A helical minibinder against an archaeal SCP2 domain-containing protein

A methionine flanked by two lysines stood out on the helical face of our target, an SCP2 domain-containing protein from Archaea. Against that face we had an 81-residue minibinder. Every structure and binding outcome here came from prediction, and none from measurement.

The target sequence: MVKYLSTEWAEQAKKKILTELDKAKDLKNMNASLLNVVQNVPPDNKTVYFYFKFVDGNLEELITGSDESIKQKNAEFTITGDYTTFVKISDGTTSSAMALLKGRVKLAGNKMKALTITKPIDTFNACIKKIETEY

The starting binder: DDLFAQAERALERPGDEKPEELAVLLVEAMPTAPFEEKRRYVDLAIRILRAISDDSDEAEEWAEELARSFDEQERRRRRRR

Folding the sequences together gives this model.
């Protein structure tokens, strides 16, 4: 069992995506980079960044941490929200599309384009959900 | 079955979780819709956003961006002619 958003969690997420998902069938040859800004992360209620980038469905980068260098990534989309909302996305209680559409997270970036990738993003999240995670 | 008719019925007759599923289905259909139908899809998506959102300010930002994006696509299409 690994702590959500920890370095070990990120390593397991990367490994599962690379071994379990097909770039074309599952990830739809997606080209996207996303910076998740997770607010109020226990125990000290600090902000943790979760960045990932796909090129033609291939995972190019996946990193987590509080380091300002992660914040400085030139992500196409920035998704900001409370820790509890991100936990619900990660454990499958809600889809990322529904969190966006309900306004439970905020999106910076092209909204029309973000809607075109919700399906492969949900597949990505379903894969990560399989990690035995401590929240 | 027609996605518009399904969505309109769900919005007019409150029920279980169906409006949320229909919103996701519309989001999937909108990128592939014929250009002539895209305004209709955008208008319906905006109605769903307003109906299901927990944050009315965020819903209005989505609505404005969707409308603006469609207007920009329409302008580009006319310039190519």

At the outset, the binder's second helix lay against the target's Met98, Leu115 and Thr116. Its third helix and the following loop met Leu101 and Lys102, while its fourth helix covered Lys111 and Met112. Each mutant was built on the best design so far, the working design, and compared with it.

1. We began with S53I, which enhanced predicted binding. The binder's loop residue Ser53 had hydrogen-bonded to the backbone of the target's Lys102, whereas Ile53 rested against Leu101. Next door, the binder's Asp54 lost its backbone hydrogen bond to Lys102 and its salt bridge to Arg104, while its Glu28 reached Thr116 and its Glu65 bonded to Asn110. Covering a leucine with a nonpolar side chain apparently helped outweigh the lost polar bonds. This mutant became the working design.

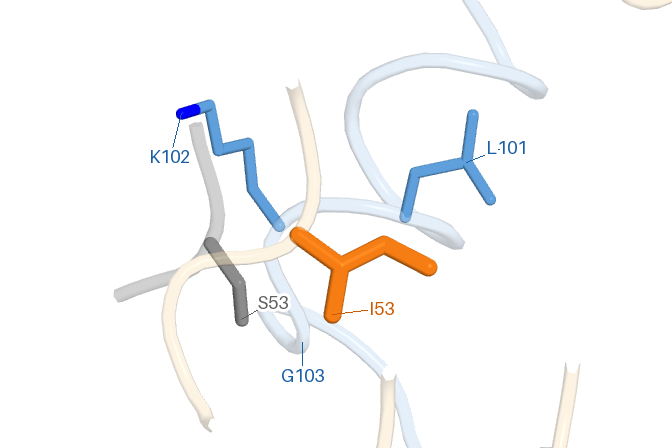
S53I beside the target's Leu101, Lys102 and Gly103, with the old side chain in gray, the new one in orange and target residues in blue. Here and below, any dashes link polar atoms that lie close in one sampled model; only those that persist from model to model count as bonds in the text.

2. Once E20D+E28Q was introduced, the design became a weaker binder in the prediction. On the second helix, the shorter Asp20 kept the target's Met98, let go of Ala97 and hydrogen-bonded to Ser95. Gln28 bonded to the backbone of the target's Thr116 but, being neutral, could not keep the glutamate's salt bridge to Lys119. Either change could have been responsible, and neither was kept.

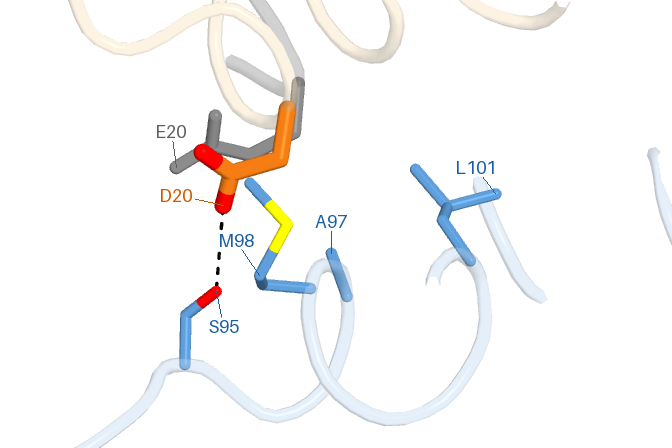
E20D with the target's Ser95, Ala97, Met98 and Leu101.

3. The V24I mutant showed essentially unchanged predicted binding. Val24, on the second helix, had touched the target's Leu115 and Lys119. Isoleucine held only Leu115, while the binder's Ile52 picked up Met98. The extra carbon seemed to be tolerated without adding anything, so valine stayed.

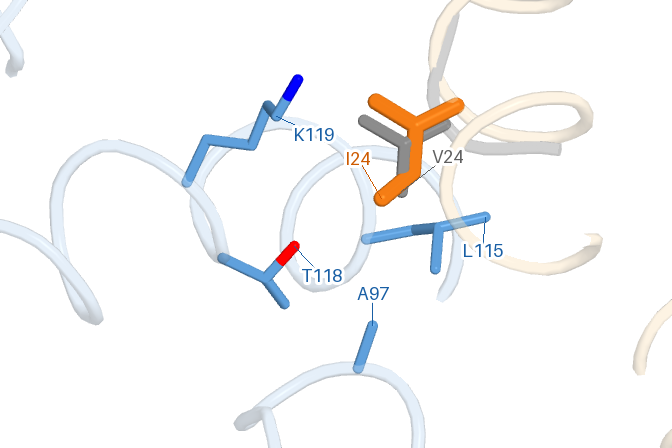
V24I with the target's Ala97, Leu115, Thr118 and Lys119.

4. With V24A+L49R, expected affinity fell sharply, and the binder could no longer be placed reliably on the target. Alanine trimmed the side chain that had met the target's Leu115 and Lys119, and arginine put a charge where Leu49, on the third helix, had lain against Leu101. Both plausibly spoiled nonpolar contact, though their shares could not be separated. We discarded the pair.

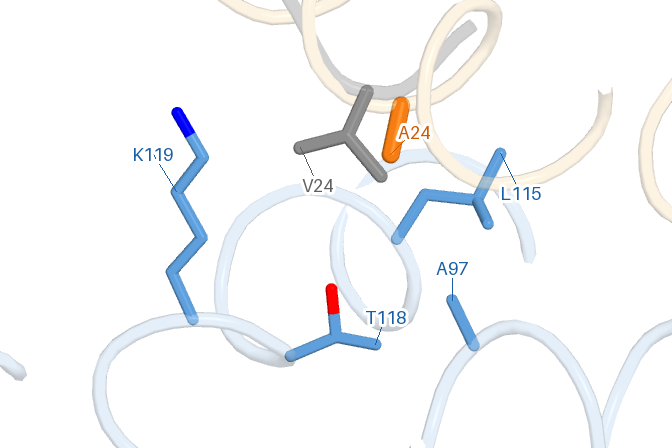
V24A, laid onto the earlier design's pose, with the target's Ala97, Leu115, Thr118 and Lys119.

5. Introducing P31Y raised predicted affinity substantially. In the working design, Pro31 on the second helix had no consistent contact with the target, but the tyrosine reached both Met112 and Thr116. The binder's Trp62 shifted from Leu107 to Met112, its Ser69 left Met112, and its Glu65 formed a salt bridge with Lys111. A methionine's flexible, sulfur-containing side chain sits well against aromatic rings, which probably explained much of the gain. Tyr31 was carried forward.

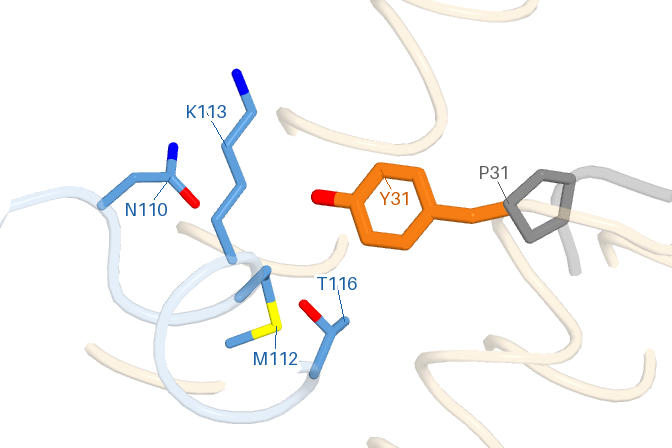
P31Y with the target's Asn110, Met112, Lys113 and Thr116.

6. Next came E61K+E65K, which greatly diminished modelled binding and left no trustworthy arrangement of the complex. Both glutamates sat on the fourth helix facing the target's Lys111. Glu61 had only grazed it, while Glu65 had lain along it, paired with its charge and hydrogen-bonded to its backbone. Two lysines there probably turned attraction into repulsion, and the working design stood.

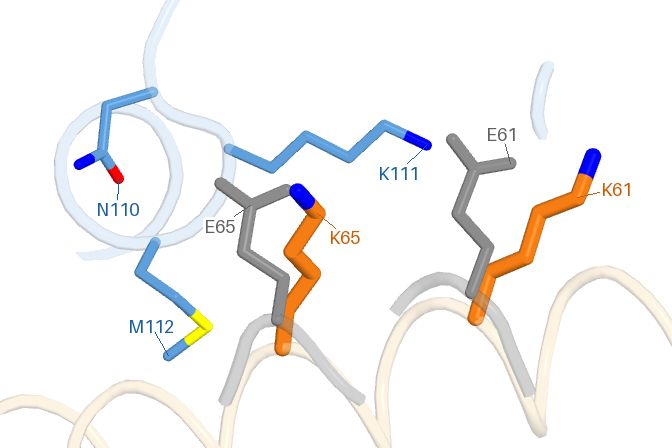
E61K+E65K with the target's Asn110, Lys111 and Met112.

7. Once I53Y was introduced, the design was predicted to be a far weaker binder, with no dependable position on the target. Ile53 had nestled against the target's Leu101. Since isoleucine had outdone serine here, the spot seemed to favor a compact nonpolar group, and a long ring with a polar tip may not have fitted. Isoleucine remained.

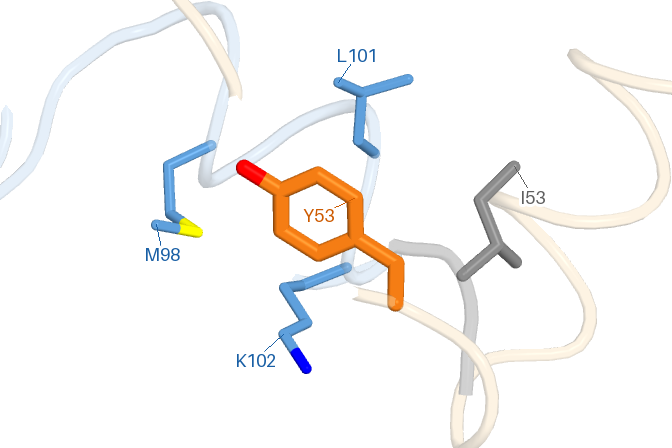
I53Y with the target's Met98, Leu101 and Lys102.

8. The L25E+A51E mutant showed greatly reduced predicted binding. On the second helix, Glu25 replaced the leucine's contact with the target's Lys119 by a salt bridge, while position 51, on the third, stayed clear of the target. The binder's Ile52 lost Leu101 and its backbone hydrogen bond to Lys102, and its Asp54 lost a salt bridge to that same lysine. Its Glu58 gained contacts with Lys102, Gly103 and Lys106, but the new interactions apparently could not make up for the disturbed loop region. Neither substitution was kept.

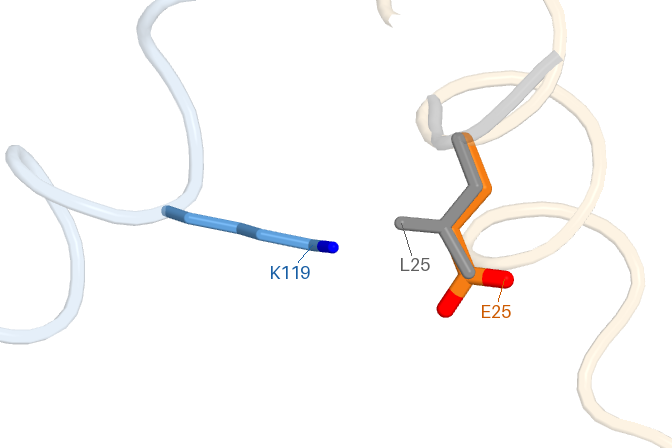
L25E with the target's Lys119.

9. With D54P, expected affinity decreased steeply. Asp54, in the binder's loop, had formed a salt bridge with the target's Lys102. Proline still touched that lysine but offered no charge, and the binder's Glu28 slipped off Thr116. The missing ion pair was a likely cause, perhaps compounded by proline's constraint on the backbone. Aspartate stayed.

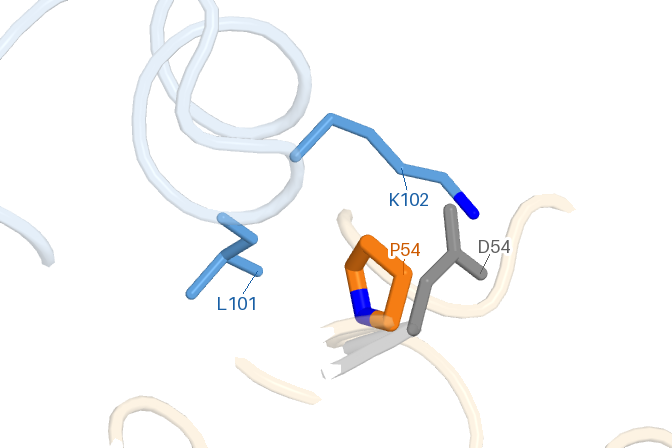
D54P with the target's Leu101 and Lys102.

10. Introducing D54F lowered predicted affinity sharply. The phenylalanine gave up the salt bridge to the target's Lys102 and found no lasting contact in its place, and the binder's Glu65 lost its polar bonds to Lys111. Two very different uncharged residues had now fared badly here, suggesting that the acid itself mattered. We kept Asp54.

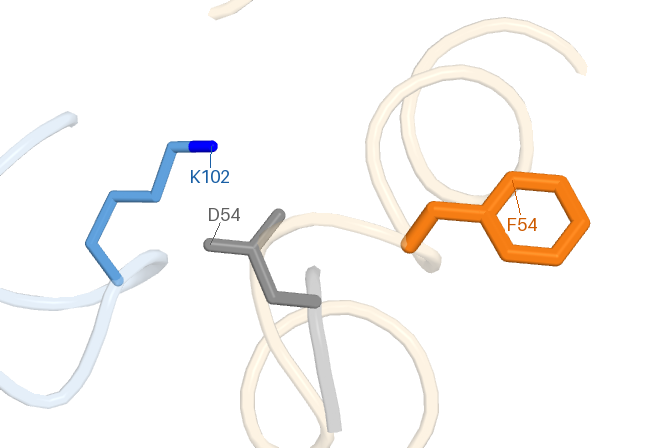
D54F with the target's Lys102.

11. We then examined E28R+I53E, and modelled binding was much diminished. Arg28 exchanged the glutamate's contact with the target's Thr116 and salt bridge to Lys119 for a hydrogen bond to Thr118, while still lying against Lys119. Glu53 lost Leu101, and the binder shifted on the target, pulling its Ile52 away from Leu101 and Lys102. A positive charge beside a lysine and an acid facing a leucine were both plausible liabilities, and the pair was dropped.

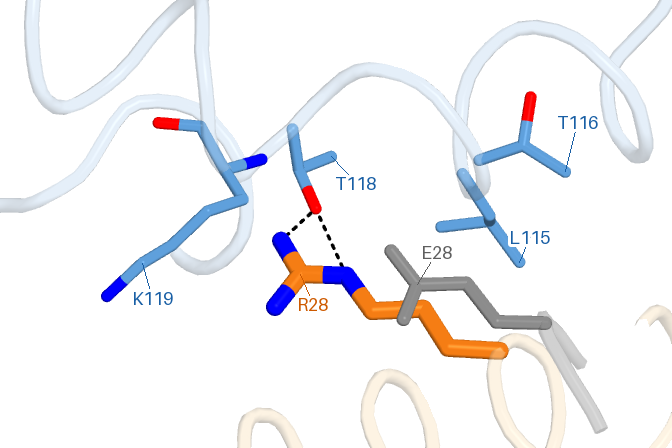
E28R with the target's Leu115, Thr116, Thr118 and Lys119.

12. Once L49Q was introduced, the design became a much weaker binder by prediction, and no reliable complex emerged. Glutamine is close to leucine in size, but it put a polar amide where Leu49 had met the target's Leu101. This lone substitution suggested that the position needed to be nonpolar, consistent with the earlier mutant carrying arginine there. It was not retained.

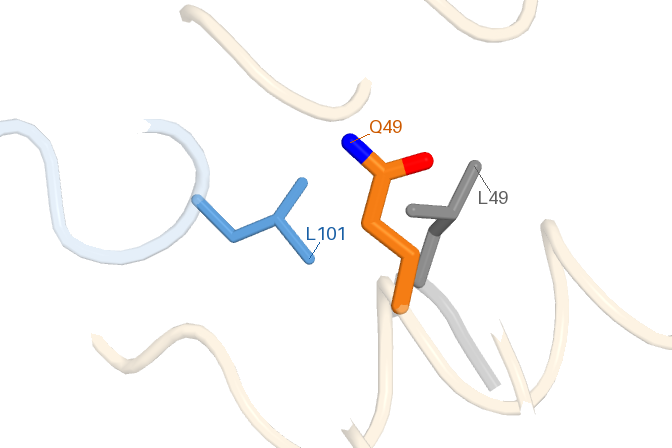
L49Q, laid onto the earlier design's pose, with the target's Leu101.

13. The E65N+Q73K mutant showed strongly reduced predicted binding. Asn65 still lay against the target's Lys111 and bonded to its backbone, but the salt bridge was gone. Further along the fourth helix, Lys73 just brushed Met112, where glutamine had made no regular contact. The binder's Val27 and Trp62 both lost Met112, although its Met30 gained it. That rearrangement, or the added positive charge near a lysine-rich surface, may have contributed. The working design was unchanged.

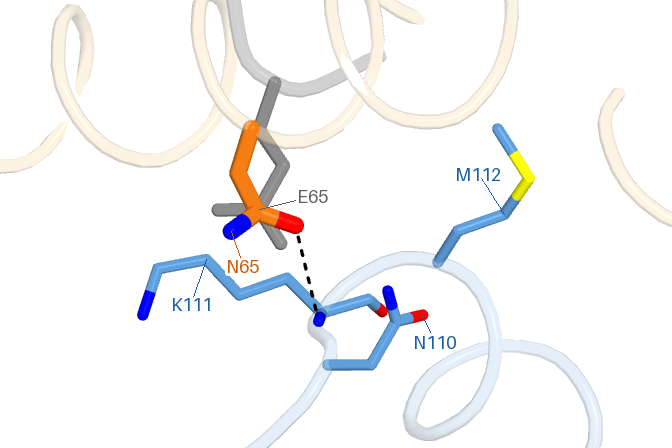
E65N with the target's Asn110, Lys111 and Met112.

14. With L66M, expected affinity decreased. Leucine and methionine both touched the target's Met112 from the fourth helix, and the only contact lost was between the binder's Glu28 and Thr116. The contacts did not really explain this result, and Leu66 stayed.

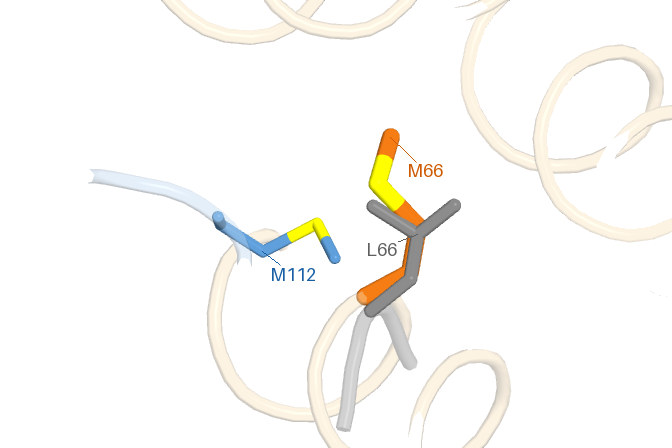
L66M with the target's Met112.

15. Introducing L49F+E65S raised predicted affinity. Where Leu49 had reached only the target's Leu101, the phenylalanine spanned Leu101, Met112 and Leu115. Ser65 remained against Lys111 without the salt bridge or backbone hydrogen bond, and the binder's Ser69 returned to Met112. Broader nonpolar coverage was an attractive explanation, although neither substitution was tested alone. The salt bridge from position 65 was evidently dispensable in this setting. Both substitutions entered the working design.

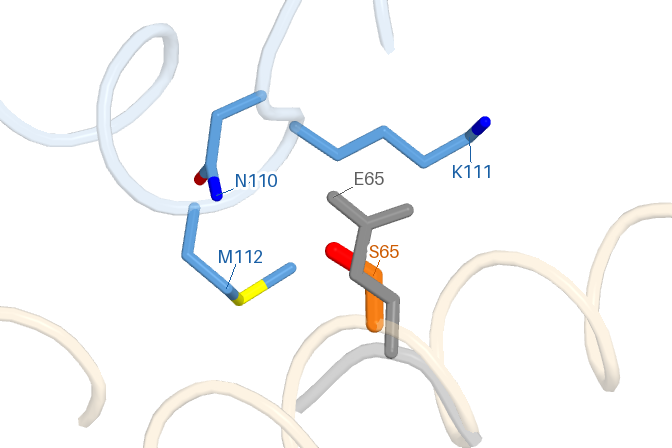
E65S with the target's Asn110, Lys111 and Met112.

16. We examined F4I+L66A, and predicted binding was enhanced. Position 4, on the first helix, had no stable target contact with either side chain, and Ala66 still touched the target's Met112. A smaller residue may have left more room around that methionine, which would fit the poorer result with the longer Met66, but an indirect effect of Ile4 could not be excluded. Both were carried forward.

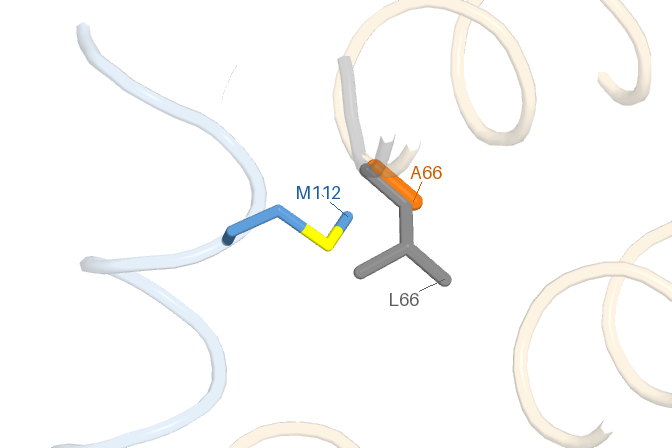
L66A with the target's Met112.

17. Once E20D+E28N was introduced, the design was predicted to be neither a tighter nor a weaker binder. Asp20 again kept the target's Met98 and hydrogen-bonded to Ser95, while Asn28 touched Thr116 as the glutamate had. In this working design Glu28 had no salt bridge to lose, which might explain why this pair cost less than E20D+E28Q. Both glutamates stayed.

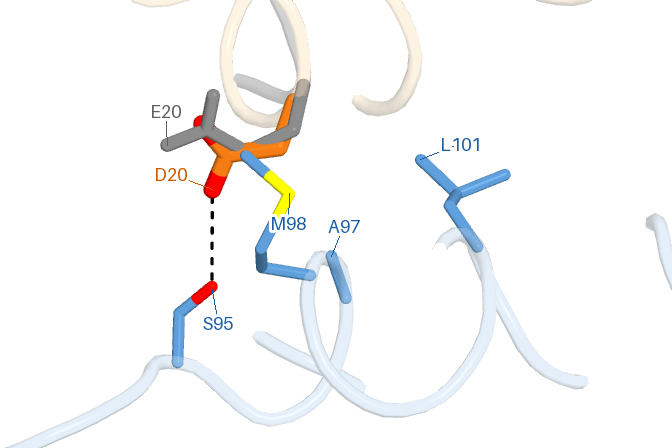
E20D with the target's Ser95, Ala97, Met98 and Leu101.

The best design overall was therefore mutant 16, carrying F4I+P31Y+L49F+S53I+E65S+L66A. Its interface was modelled with confidence, and it was predicted to bind far better than the starting design.

Its sequence: DDLIAQAERALERPGDEKPEELAVLLVEAMYTAPFEEKRRYVDLAIRIFRAIIDDSDEAEEWAESAARSFDEQERRRRRRR

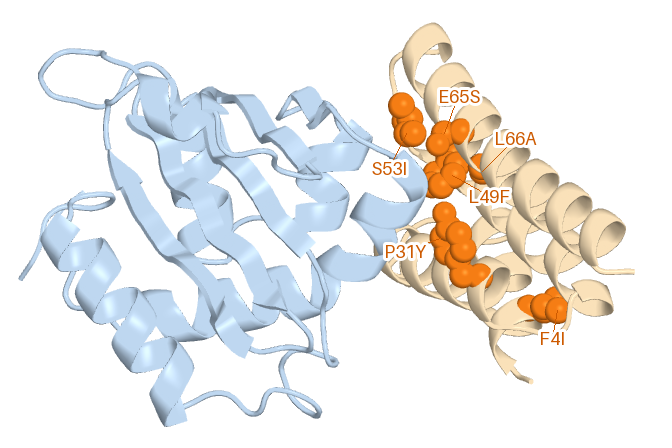
The whole final complex, with the target in pale blue, the binder in pale orange and the side chains that differ from the start as orange spheres.

What the predictions favored was, above all, close nonpolar coverage of the target's Leu101, Met112 and Leu115. The binder supplied it with the rings of Tyr31, Phe49 and Trp62, supported by Val24, Val27 and a compact Ile53. Tyr31 and Ile53 had the clearest evidence, since each helped on its own. Small residues at binder positions 65 and 66 suited the surface around the target's Lys111 and Met112, though each arrived with a partner substitution. At the rim, the predictions favored an acid at position 54 facing the target's Lys102, alongside the backbone hydrogen bond from the binder's Ile52, and the best design also paired its Glu61 with Lys111. They disfavored polar side chains facing Leu101, tyrosine at position 53, methionine at position 66, and mutants that brought positive charge up to the target's lysines.